# Designing an antibody Fv against NrdH-redoxin

The target is NrdH-redoxin from Actinomycetes.

Target sequence: MTLIRKPGCHLCDDAGAVVERVCAEVGAAWEERDITQDEELHRTYWEQIPVVLVDGVQHTFWRVDPDRLRRALTG

Starting Fv, numbered sequentially along each chain: VH: QVQLVQSGSEVKKPGASVTVSCKASGYTFTDNFMHWVRQAPGQGLEWIGWIHIDDGDTNYGQKFEDRVSMTRETSISTAYMELRSLRSDDTAVYYCLTRMIDGEYYEAYWGQGTLVTVSS VL: DIQMTQSPSTLSASVGDRVTITCRASQTIDDRLAWYQQKPGKAPNILIYKASNLANGVPARFSGGGSGTEFTLTISGLQPDDFATYYCQQYYNTTLTFGQGTKVEIK

Co-folded model of the target and the binder:
């Protein structure tokens, strides 16, 4: 699971809190990617951040529903 | 329904500044970006820049970088664009624009436009 | 900046005609191209996104094609309501760039 974000983003902090909690609950690994450190990520996701990818496929953007994410990770 | 309502027309002299406001409703204002676009009489559309409402981050077109400031007041769901050091060729209709885009979806919502006239 | 060049600048046509407008990008933009329609005194309306996807509520006589650097908007069976100015717009990167516009006029 990947959380795509930028520094200083309040929505990204909120999304990160949900992702951290759900991934810990189900035992899933996850990582953050900072769009300011990768030109391709910046170009692709800048207007949608934060973005959650599950197995490289976009799961959601802006806000994360913990039940929907849990189902995508266990399902 | 998404609605963007802009401030009224302005008449300015060269060298002055103008601020156009854009009040948003029908969506969570802080989720998205606001773009500003202008159109001089009889001319095409020209992108000015955007502001990320959540954190105030901005990106301006190179032509405008040293004369434009974009801000927002989240408590009243309003974005602002200030253009300084006005010239007669800044006479245009100014639009605010928000987009909701992902890989399978594209919605674009425009304000009604604000005419700014710069004349001696 | 990515430059967008439209052709033609003006096009005269009759009701029922098939018209094609071309948009060229100065570098690849993959399929990140939108087409807008604008009537005098009104804000633009989205027609096509992702080069070929019809926006909600847009009549089926509009179609988009192309990818990379060359794109087209086609109107099959031009209607009176279609006399307007059309703009392509790239959204490949963090800036937005419009073509200069194509005015479609009644012959």
């Amino acid at each position: 699971m990947t959380l795509i974000r930028k520094p200083g983003c309040h929505l990204c902090d909120d999304a990160g809190a949900v992702v951290e909690r759900v991934c810990a609950e189900v035992g899933a690994a996850w990582e953050e990617r900072d769009i300011t450190q990768d030109e391709e990520l910046h170009r692709t996701y800048w207007e949608q951040i934060p973005v959650v990818l599950v197995d490289g496929v976009q799961h959601t953007f802006w806000r994360v529903d913990p039940d929907r994410l849990r189902r995508a990770l266990t399902g | 329904q998404v609605q963007l309502v802009q401030s009224g027309s302005e008449v300015k002299k060269p060298g002055a500044s103008v601020t156009v406001s854009c009040k948003a409703s029908g969506y969570t204002f802080t989720d998205n970006f606001m773009h500003w676009v202008r159109q001089a009489p009889g001319q095409g559309l020209e992108w000015i820049g955007w502001i990320h409402i959540d954190d105030g981050d901005t990106n301006y077109g190179q032509k405008f970088e040293d004369r434009v400031s974009m801000t927002r007041e989240t408590s009243i769901s309003t974005a602002y664009m200030e253009l300084r050091s006005l010239r007669s060729d800044d006479t245009a209709v100014y639009y605010c624009l928000t987009r909701m885009i992902d890989g399978e979806y594209y919605e674009a919502y425009w304000g009604q436009g604000t005419l700014v006239t710069v004349s001696s | 900046d990515i430059q967008m060049t439209q052709s033609p600048s003006t096009l005269s046509a009759s009701v029922g005609d098939r018209v094609t407008i071309t948009c060229r990008a100065s570098q690849t933009i993959d399929d990140r191209l939108a087409w807008y329609q604008q009537k005098p005194g009104k804000a633009p309306n989205i027609l096509i996104y992702k080069a070929s996807n019809l926006a909600n509520g847009v009549p089926a006589r509009f179609s988009g094609g192309g990818s990379g650097t060359e794109f087209t908007l086609t109107i099959s069976g031009l209607q009176p309501d279609d006399f307007a100015t059309y703009y392509c717009q790239q959204y490949y990167n963090t800036t937005l760039t419009f073509g200069q516009g194509t005015k479609v006029e009644i012959k």

All structures and binding outcomes here are computed, and none has been measured.

## Around target Trp46

The first variant changes heavy-chain phenylalanine 33 to arginine and aspartate 102 to glutamate, and light-chain asparagine 93 to histidine and threonine 94 to isoleucine. Predicted affinity falls sharply relative to the starting design.

Originally, heavy-chain Phe33 lies against target Trp46 and Glu47, and Asp102 against target Phe61. Light-chain Thr94 also touches that tryptophan, to which Asn93 makes a backbone hydrogen bond. The variant has no reliable docked position, and no single mutation can be blamed.

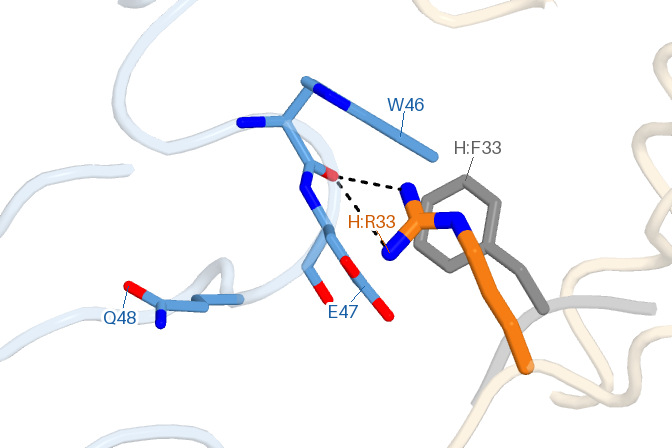
Heavy-chain phenylalanine 33 to arginine near target Trp46, Glu47 and Gln48, with the old side chain gray, the new one orange and target residues blue. The close-ups each come from a single predicted structure, whose polar contacts are dashed; the discussion ignores those that don't recur across predictions.

When heavy-chain histidine 35 to proline is introduced with light-chain tyrosine 92 to phenylalanine, asparagine 93 to glycine and threonine 94 to serine, predicted binding is greatly weakened.

Heavy-chain His35 normally hydrogen-bonds to target Glu47, and light-chain Tyr92 to target Arg43. Neither replacement side chain can do this, and the loop beside target Trp46 changes too. Any of these could explain the uncertain docking.

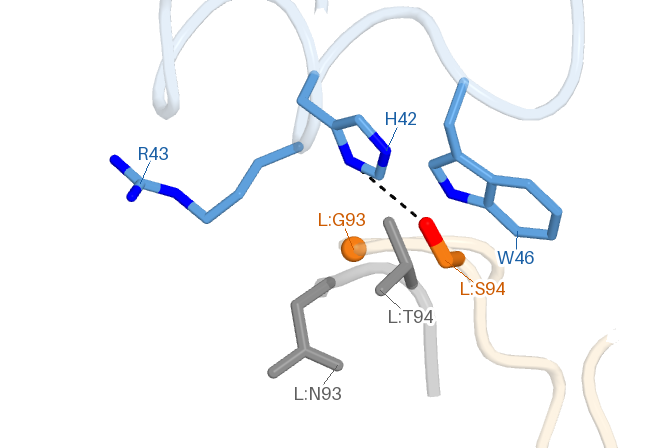
Light-chain asparagine 93 to glycine and threonine 94 to serine, near target His42, Arg43 and Trp46.

The sequence containing only light-chain threonine 94 to leucine is predicted to bind more loosely. Threonine's contact with target Trp46 gives way to an ill-defined complex, suggesting that a larger, purely nonpolar side chain fits poorly here.

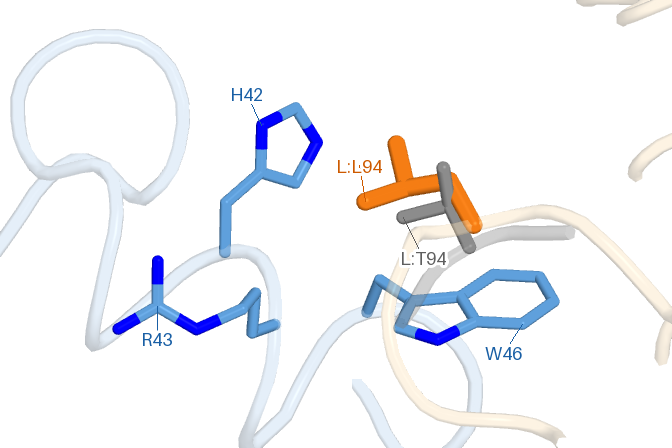
Light-chain threonine 94 to leucine, near target His42, Arg43 and Trp46.

## Heavy-chain loops and light-chain position 94

The next variant combines heavy-chain threonine 28 to aspartate and aspartate 54 to glutamate. It is expected to bind far more weakly than the starting design.

Thr28 only grazes target Arg63, whereas Asp54 rests against target His10 and hydrogen-bonds with it, including to its backbone. Glutamate keeps the charge but adds a methylene, which may misplace the carboxylate. No dependable complex emerges, and this variant cannot separate the two mutations.

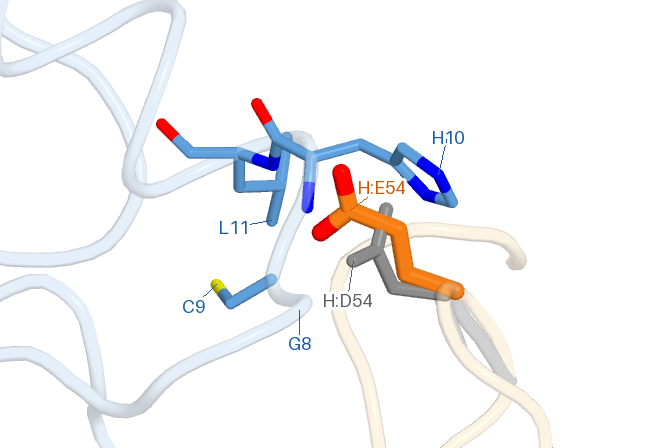
Heavy-chain aspartate 54 to glutamate, overlaid on the earlier design's pose, near target Gly8, Cys9, His10 and Leu11.

With heavy-chain asparagine 32 to aspartate, aspartate 57 to serine and isoleucine 101 to asparagine, plus light-chain threonine 94 to tyrosine, computed affinity falls steeply.

The original heavy-chain residues respectively touch target Trp62, form a salt bridge with Lys6 and make a backbone hydrogen bond to Gln48. Serine cannot keep the salt bridge, and tyrosine may crowd target Trp46, but the unsettled docking leaves the cause open.

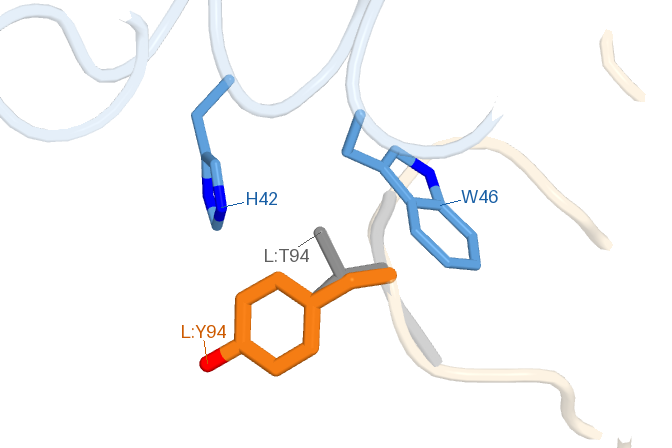
Light-chain threonine 94 to tyrosine, overlaid on the earlier design's pose, near target His42 and Trp46.

When light-chain threonine 94 to aspartate is introduced alone, predicted binding is improved.

Asp94 keeps the contact with target Trp46 and also reaches His42. Light-chain Asp30 gains a salt bridge with target Arg43, while heavy-chain Asp31 loses touch with target Leu11. A compact carboxylate plausibly suits this histidine- and arginine-bearing helix better than leucine does. This variant becomes the best design so far.

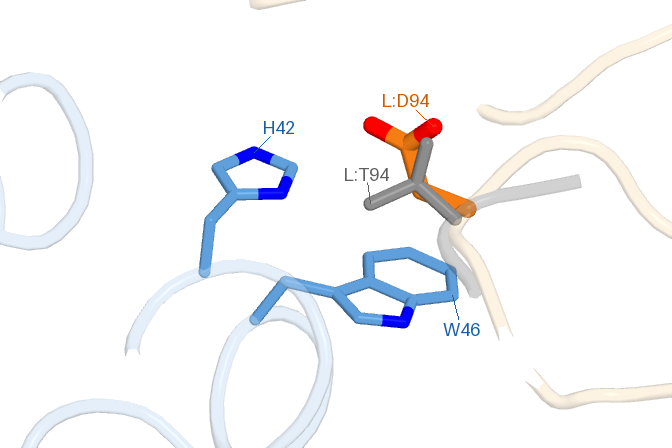
Light-chain threonine 94 to aspartate, beside target His42 and Trp46.

## Target His10 and the Trp46 to Ile49 loop

The sequence containing heavy-chain phenylalanine 33 to tryptophan, aspartate 57 to glutamate and tyrosine 105 to glutamate, with light-chain arginine 32 to tyrosine, is predicted to bind more tightly than the best design so far.

On the heavy chain, the larger ring of Trp33 covers target Ile49 as well as Trp46 and Glu47. Glu57 preserves the salt bridge to target Lys6, and position 105 makes no lasting contact before or after. Asp31 now also leans on target Arg63.

Light-chain Tyr32 lies against target Arg43, where the former arginine had no stable contact and may have been repelled. That target residue gains a backbone hydrogen bond from light-chain Tyr92 but loses its salt bridge with Asp30. The four mutations share the credit and are all carried forward.

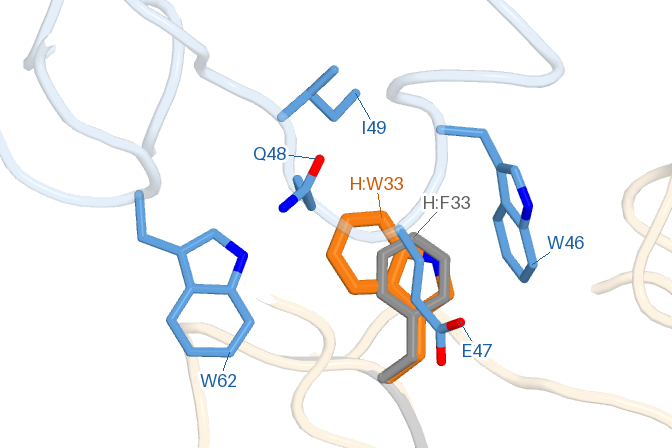
Heavy-chain phenylalanine 33 to tryptophan, among target Trp46, Glu47, Gln48, Ile49 and Trp62.

Another variant changes heavy-chain tryptophan 33 to phenylalanine, histidine 52 to isoleucine, aspartate 54 to glycine and isoleucine 101 to leucine. It is expected to bind much more weakly than the best design so far.

The ring at 33 shrinks, and the side chains that hydrogen-bond to target Lys6 (from His52) and the His10 and Leu11 backbone (from Asp54) disappear. Docking becomes uncertain. The polar losses are likely suspects, since Phe33 is tolerated in the starting design.

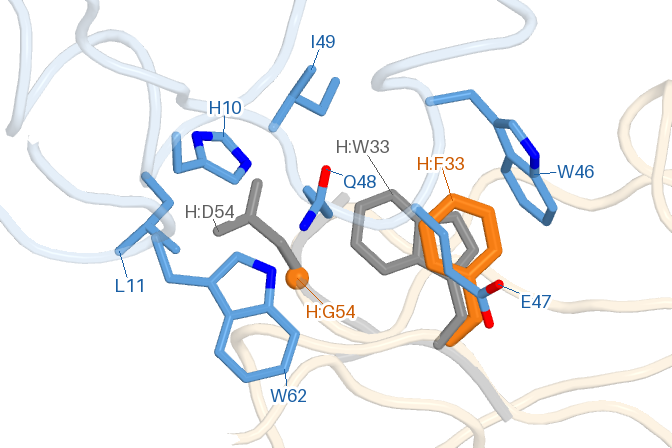
Heavy-chain tryptophan 33 to phenylalanine and aspartate 54 to glycine, overlaid on the earlier design's pose, with target His10, Leu11, Trp46 to Ile49 and Trp62.

For the variant with heavy-chain aspartate 54 to glutamate alone, predicted affinity falls sharply. Aspartate's hydrogen bonds to the backbone of target His10 and Leu11 are replaced by no well-defined interface. Backbone groups at the start of a helix have little freedom to move, so side-chain length probably matters. This mutation could also account for the earlier result with heavy-chain Asp28.

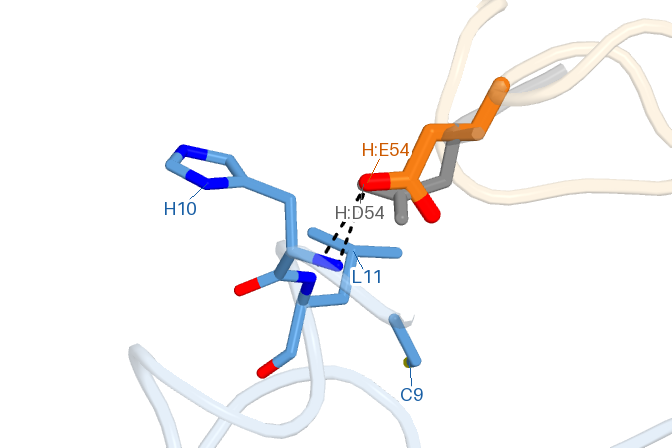
Heavy-chain aspartate 54 to glutamate, beside target Cys9, His10 and Leu11.

When heavy-chain isoleucine 101 to leucine and light-chain aspartate 94 to serine are introduced together, modelled binding is weakened.

Leu101 retains the backbone hydrogen bond to target Gln48 and adds packing against it. Ser94 still touches target Trp46 but no longer His42. That loss is the more visible explanation, although neither mutation is isolated.

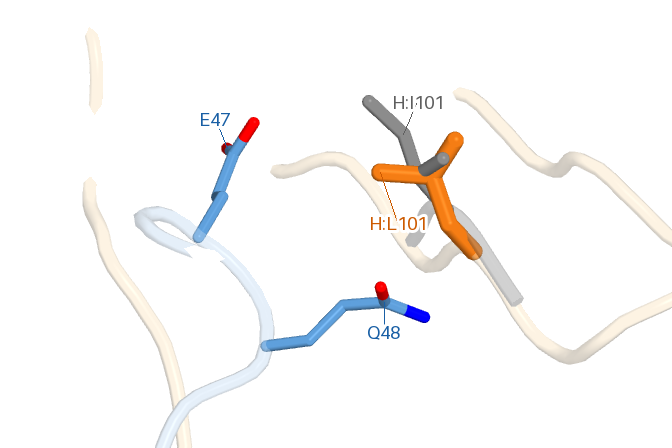
Heavy-chain isoleucine 101 to leucine, near target Glu47 and Gln48.

The sequence containing heavy-chain isoleucine 101 to phenylalanine is predicted to bind far more loosely. Ile101 bonds to target Gln48 through its backbone, which phenylalanine could also do, yet the variant finds no convincing placement. The ring may be too bulky to let the loop approach.

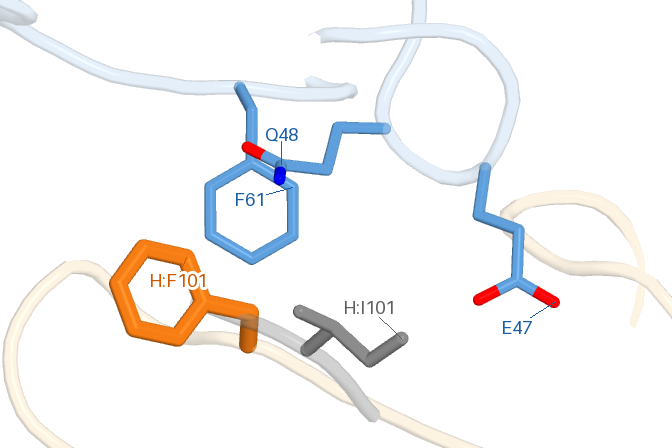
Heavy-chain isoleucine 101 to phenylalanine, near target Glu47, Gln48 and Phe61.

## Aromatic surfaces and charged side chains

A further variant pairs heavy-chain threonine 28 to histidine with methionine 100 to tyrosine. It is expected to bind more strongly than the best design so far.

His28 settles against target Arg63, which threonine only brushed. Tyr100 meets target Phe61 and Trp62, where methionine made no consistent contact. Rings offer broad surfaces to both arginine and other aromatics, so either mutation may contribute. Both are carried forward.

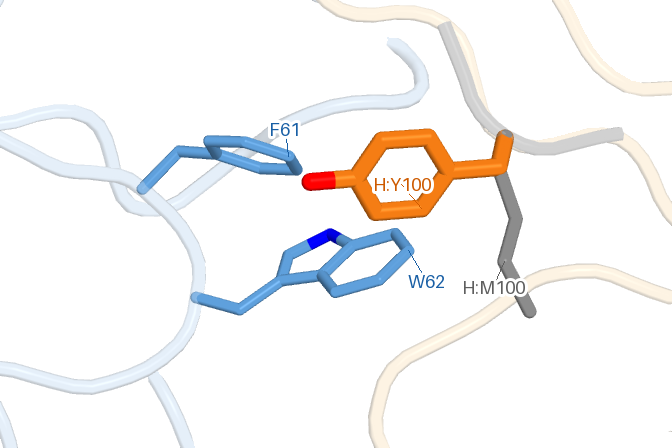
Heavy-chain methionine 100 to tyrosine, beside target Phe61 and Trp62.

For the heavy-chain tryptophan 33 to isoleucine variant, computed affinity drops steeply. Tryptophan spans target Trp46, Glu47 and Ile49, whereas isoleucine yields no trustworthy complex. Since phenylalanine also supports docking here, the site appears to need a flat ring, and hydrophobicity alone seems insufficient.

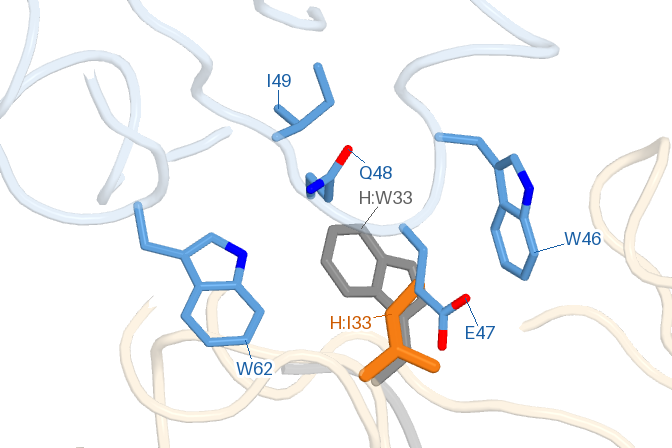
Heavy-chain tryptophan 33 to isoleucine, among target Trp46, Glu47, Gln48, Ile49 and Trp62.

When light-chain tyrosine 32 to tryptophan is introduced, predicted binding is left essentially unchanged. Trp32 keeps the contact with target Arg43 and extends to Thr44, without evident benefit. Either large ring seems adequate, and the best design so far keeps tyrosine.

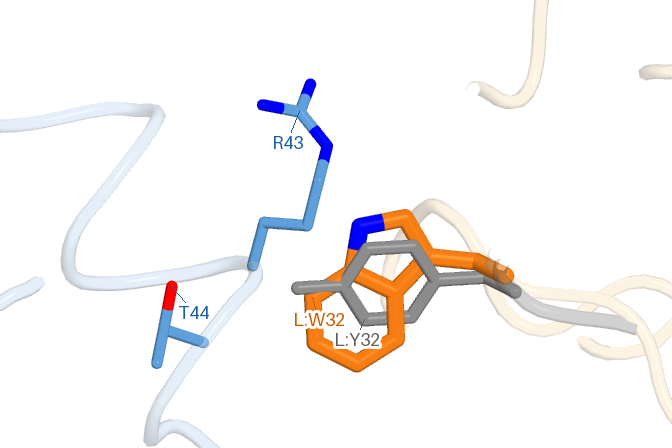
Light-chain tyrosine 32 to tryptophan, beside target Arg43 and Thr44.

The sequence containing heavy-chain aspartate 55 to glutamate and tyrosine 100 to phenylalanine, with light-chain tyrosine 32 to histidine and tyrosine 92 to isoleucine, is predicted to bind much more loosely.

These mutations lengthen a salt-bridge partner of target Lys6, remove a hydroxyl beside Phe61 and Trp62, and alter both tyrosines against Arg43. Losing the ring and hydroxyl of light-chain Tyr92 may be costly, but without reliable docking the effects cannot be separated.

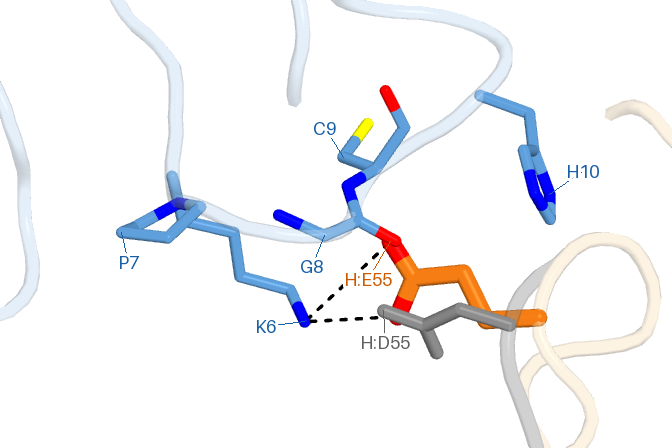
Heavy-chain aspartate 55 to glutamate, near target Lys6, Pro7, Gly8, Cys9 and His10.

The heavy-chain isoleucine 101 to tyrosine variant is expected to bind far more weakly than the best design so far. As with phenylalanine, the arrangement that bonds this backbone to target Gln48 is no longer confidently modelled. Leucine preserves it, which again suggests a limit on bulk.

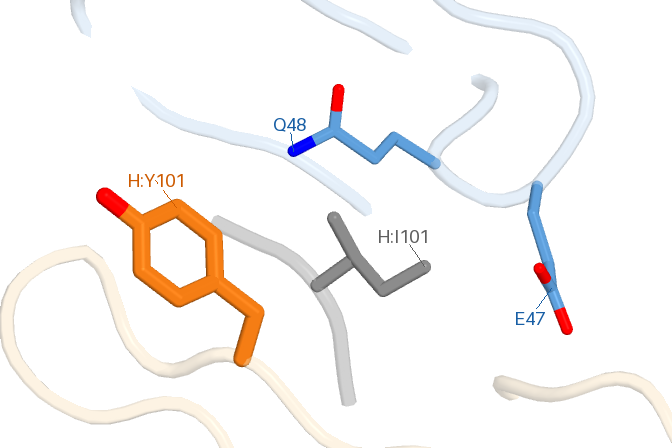
Heavy-chain isoleucine 101 to tyrosine, overlaid on the earlier design's pose, near target Glu47 and Gln48.

For the heavy-chain aspartate 31 to asparagine variant, predicted affinity falls sharply.

Asn31 keeps the packing and backbone hydrogen bond with target Trp62, but its neutral amide cannot form the salt bridge with Arg63. Elsewhere, heavy-chain Asp54 loses a hydrogen bond to target His10, and Ile101 loses its bond to Gln48. New packing against target Leu11, Glu47 and Gln48 does not compensate. Because the two side chains are so similar in shape, charge is probably what matters.

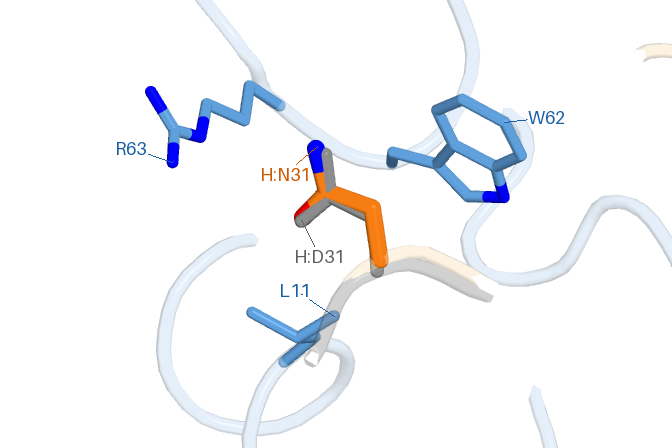
Heavy-chain aspartate 31 to asparagine, near target Leu11, Trp62 and Arg63.

## The whole interface

The best design overall carries heavy-chain His28, Trp33, Glu57, Tyr100 and Glu105, with light-chain Tyr32 and Asp94. Its interface is modelled with confidence, and it is predicted to bind far more strongly than the starting design.

Final sequence: VH: QVQLVQSGSEVKKPGASVTVSCKASGYHFTDNWMHWVRQAPGQGLEWIGWIHIDDGETNYGQKFEDRVSMTRETSISTAYMELRSLRSDDTAVYYCLTRYIDGEEYEAYWGQGTLVTVSS VL: DIQMTQSPSTLSASVGDRVTITCRASQTIDDYLAWYQQKPGKAPNILIYKASNLANGVPARFSGGGSGTEFTLTISGLQPDDFATYYCQQYYNDTLTFGQGTKVEIK

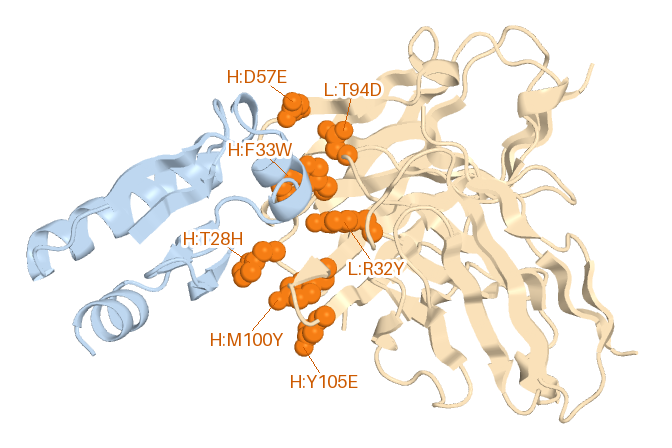
The final complex, with the target pale blue, the binder pale orange and side chains that differ from the start as orange spheres.

The predictions favor short acidic side chains at three sites: heavy-chain Asp31 opposite target Arg63, heavy-chain Asp54 at the His10 and Leu11 backbone, and light-chain Asp94 beside His42 and Trp46. They also favor a ring at heavy-chain 33, over the target's Trp46 loop, and an aliphatic residue at heavy-chain 101.

Heavy-chain His28 and Tyr100 against the target's Phe61 to Arg63 stretch, and light-chain Tyr32 against Arg43, belong to favorable combinations, though their individual shares are unknown. The best model also retains heavy-chain His52, Asp55 and Glu57 around target Lys6, heavy-chain His35 and Arg99 at Glu47, and light-chain Tyr92 at Arg43.

On the heavy chain, the predictions argue against neutralizing position 31, lengthening 54, removing the ring at 33 or adding one at 101. On the light chain, they disfavor leucine at 94.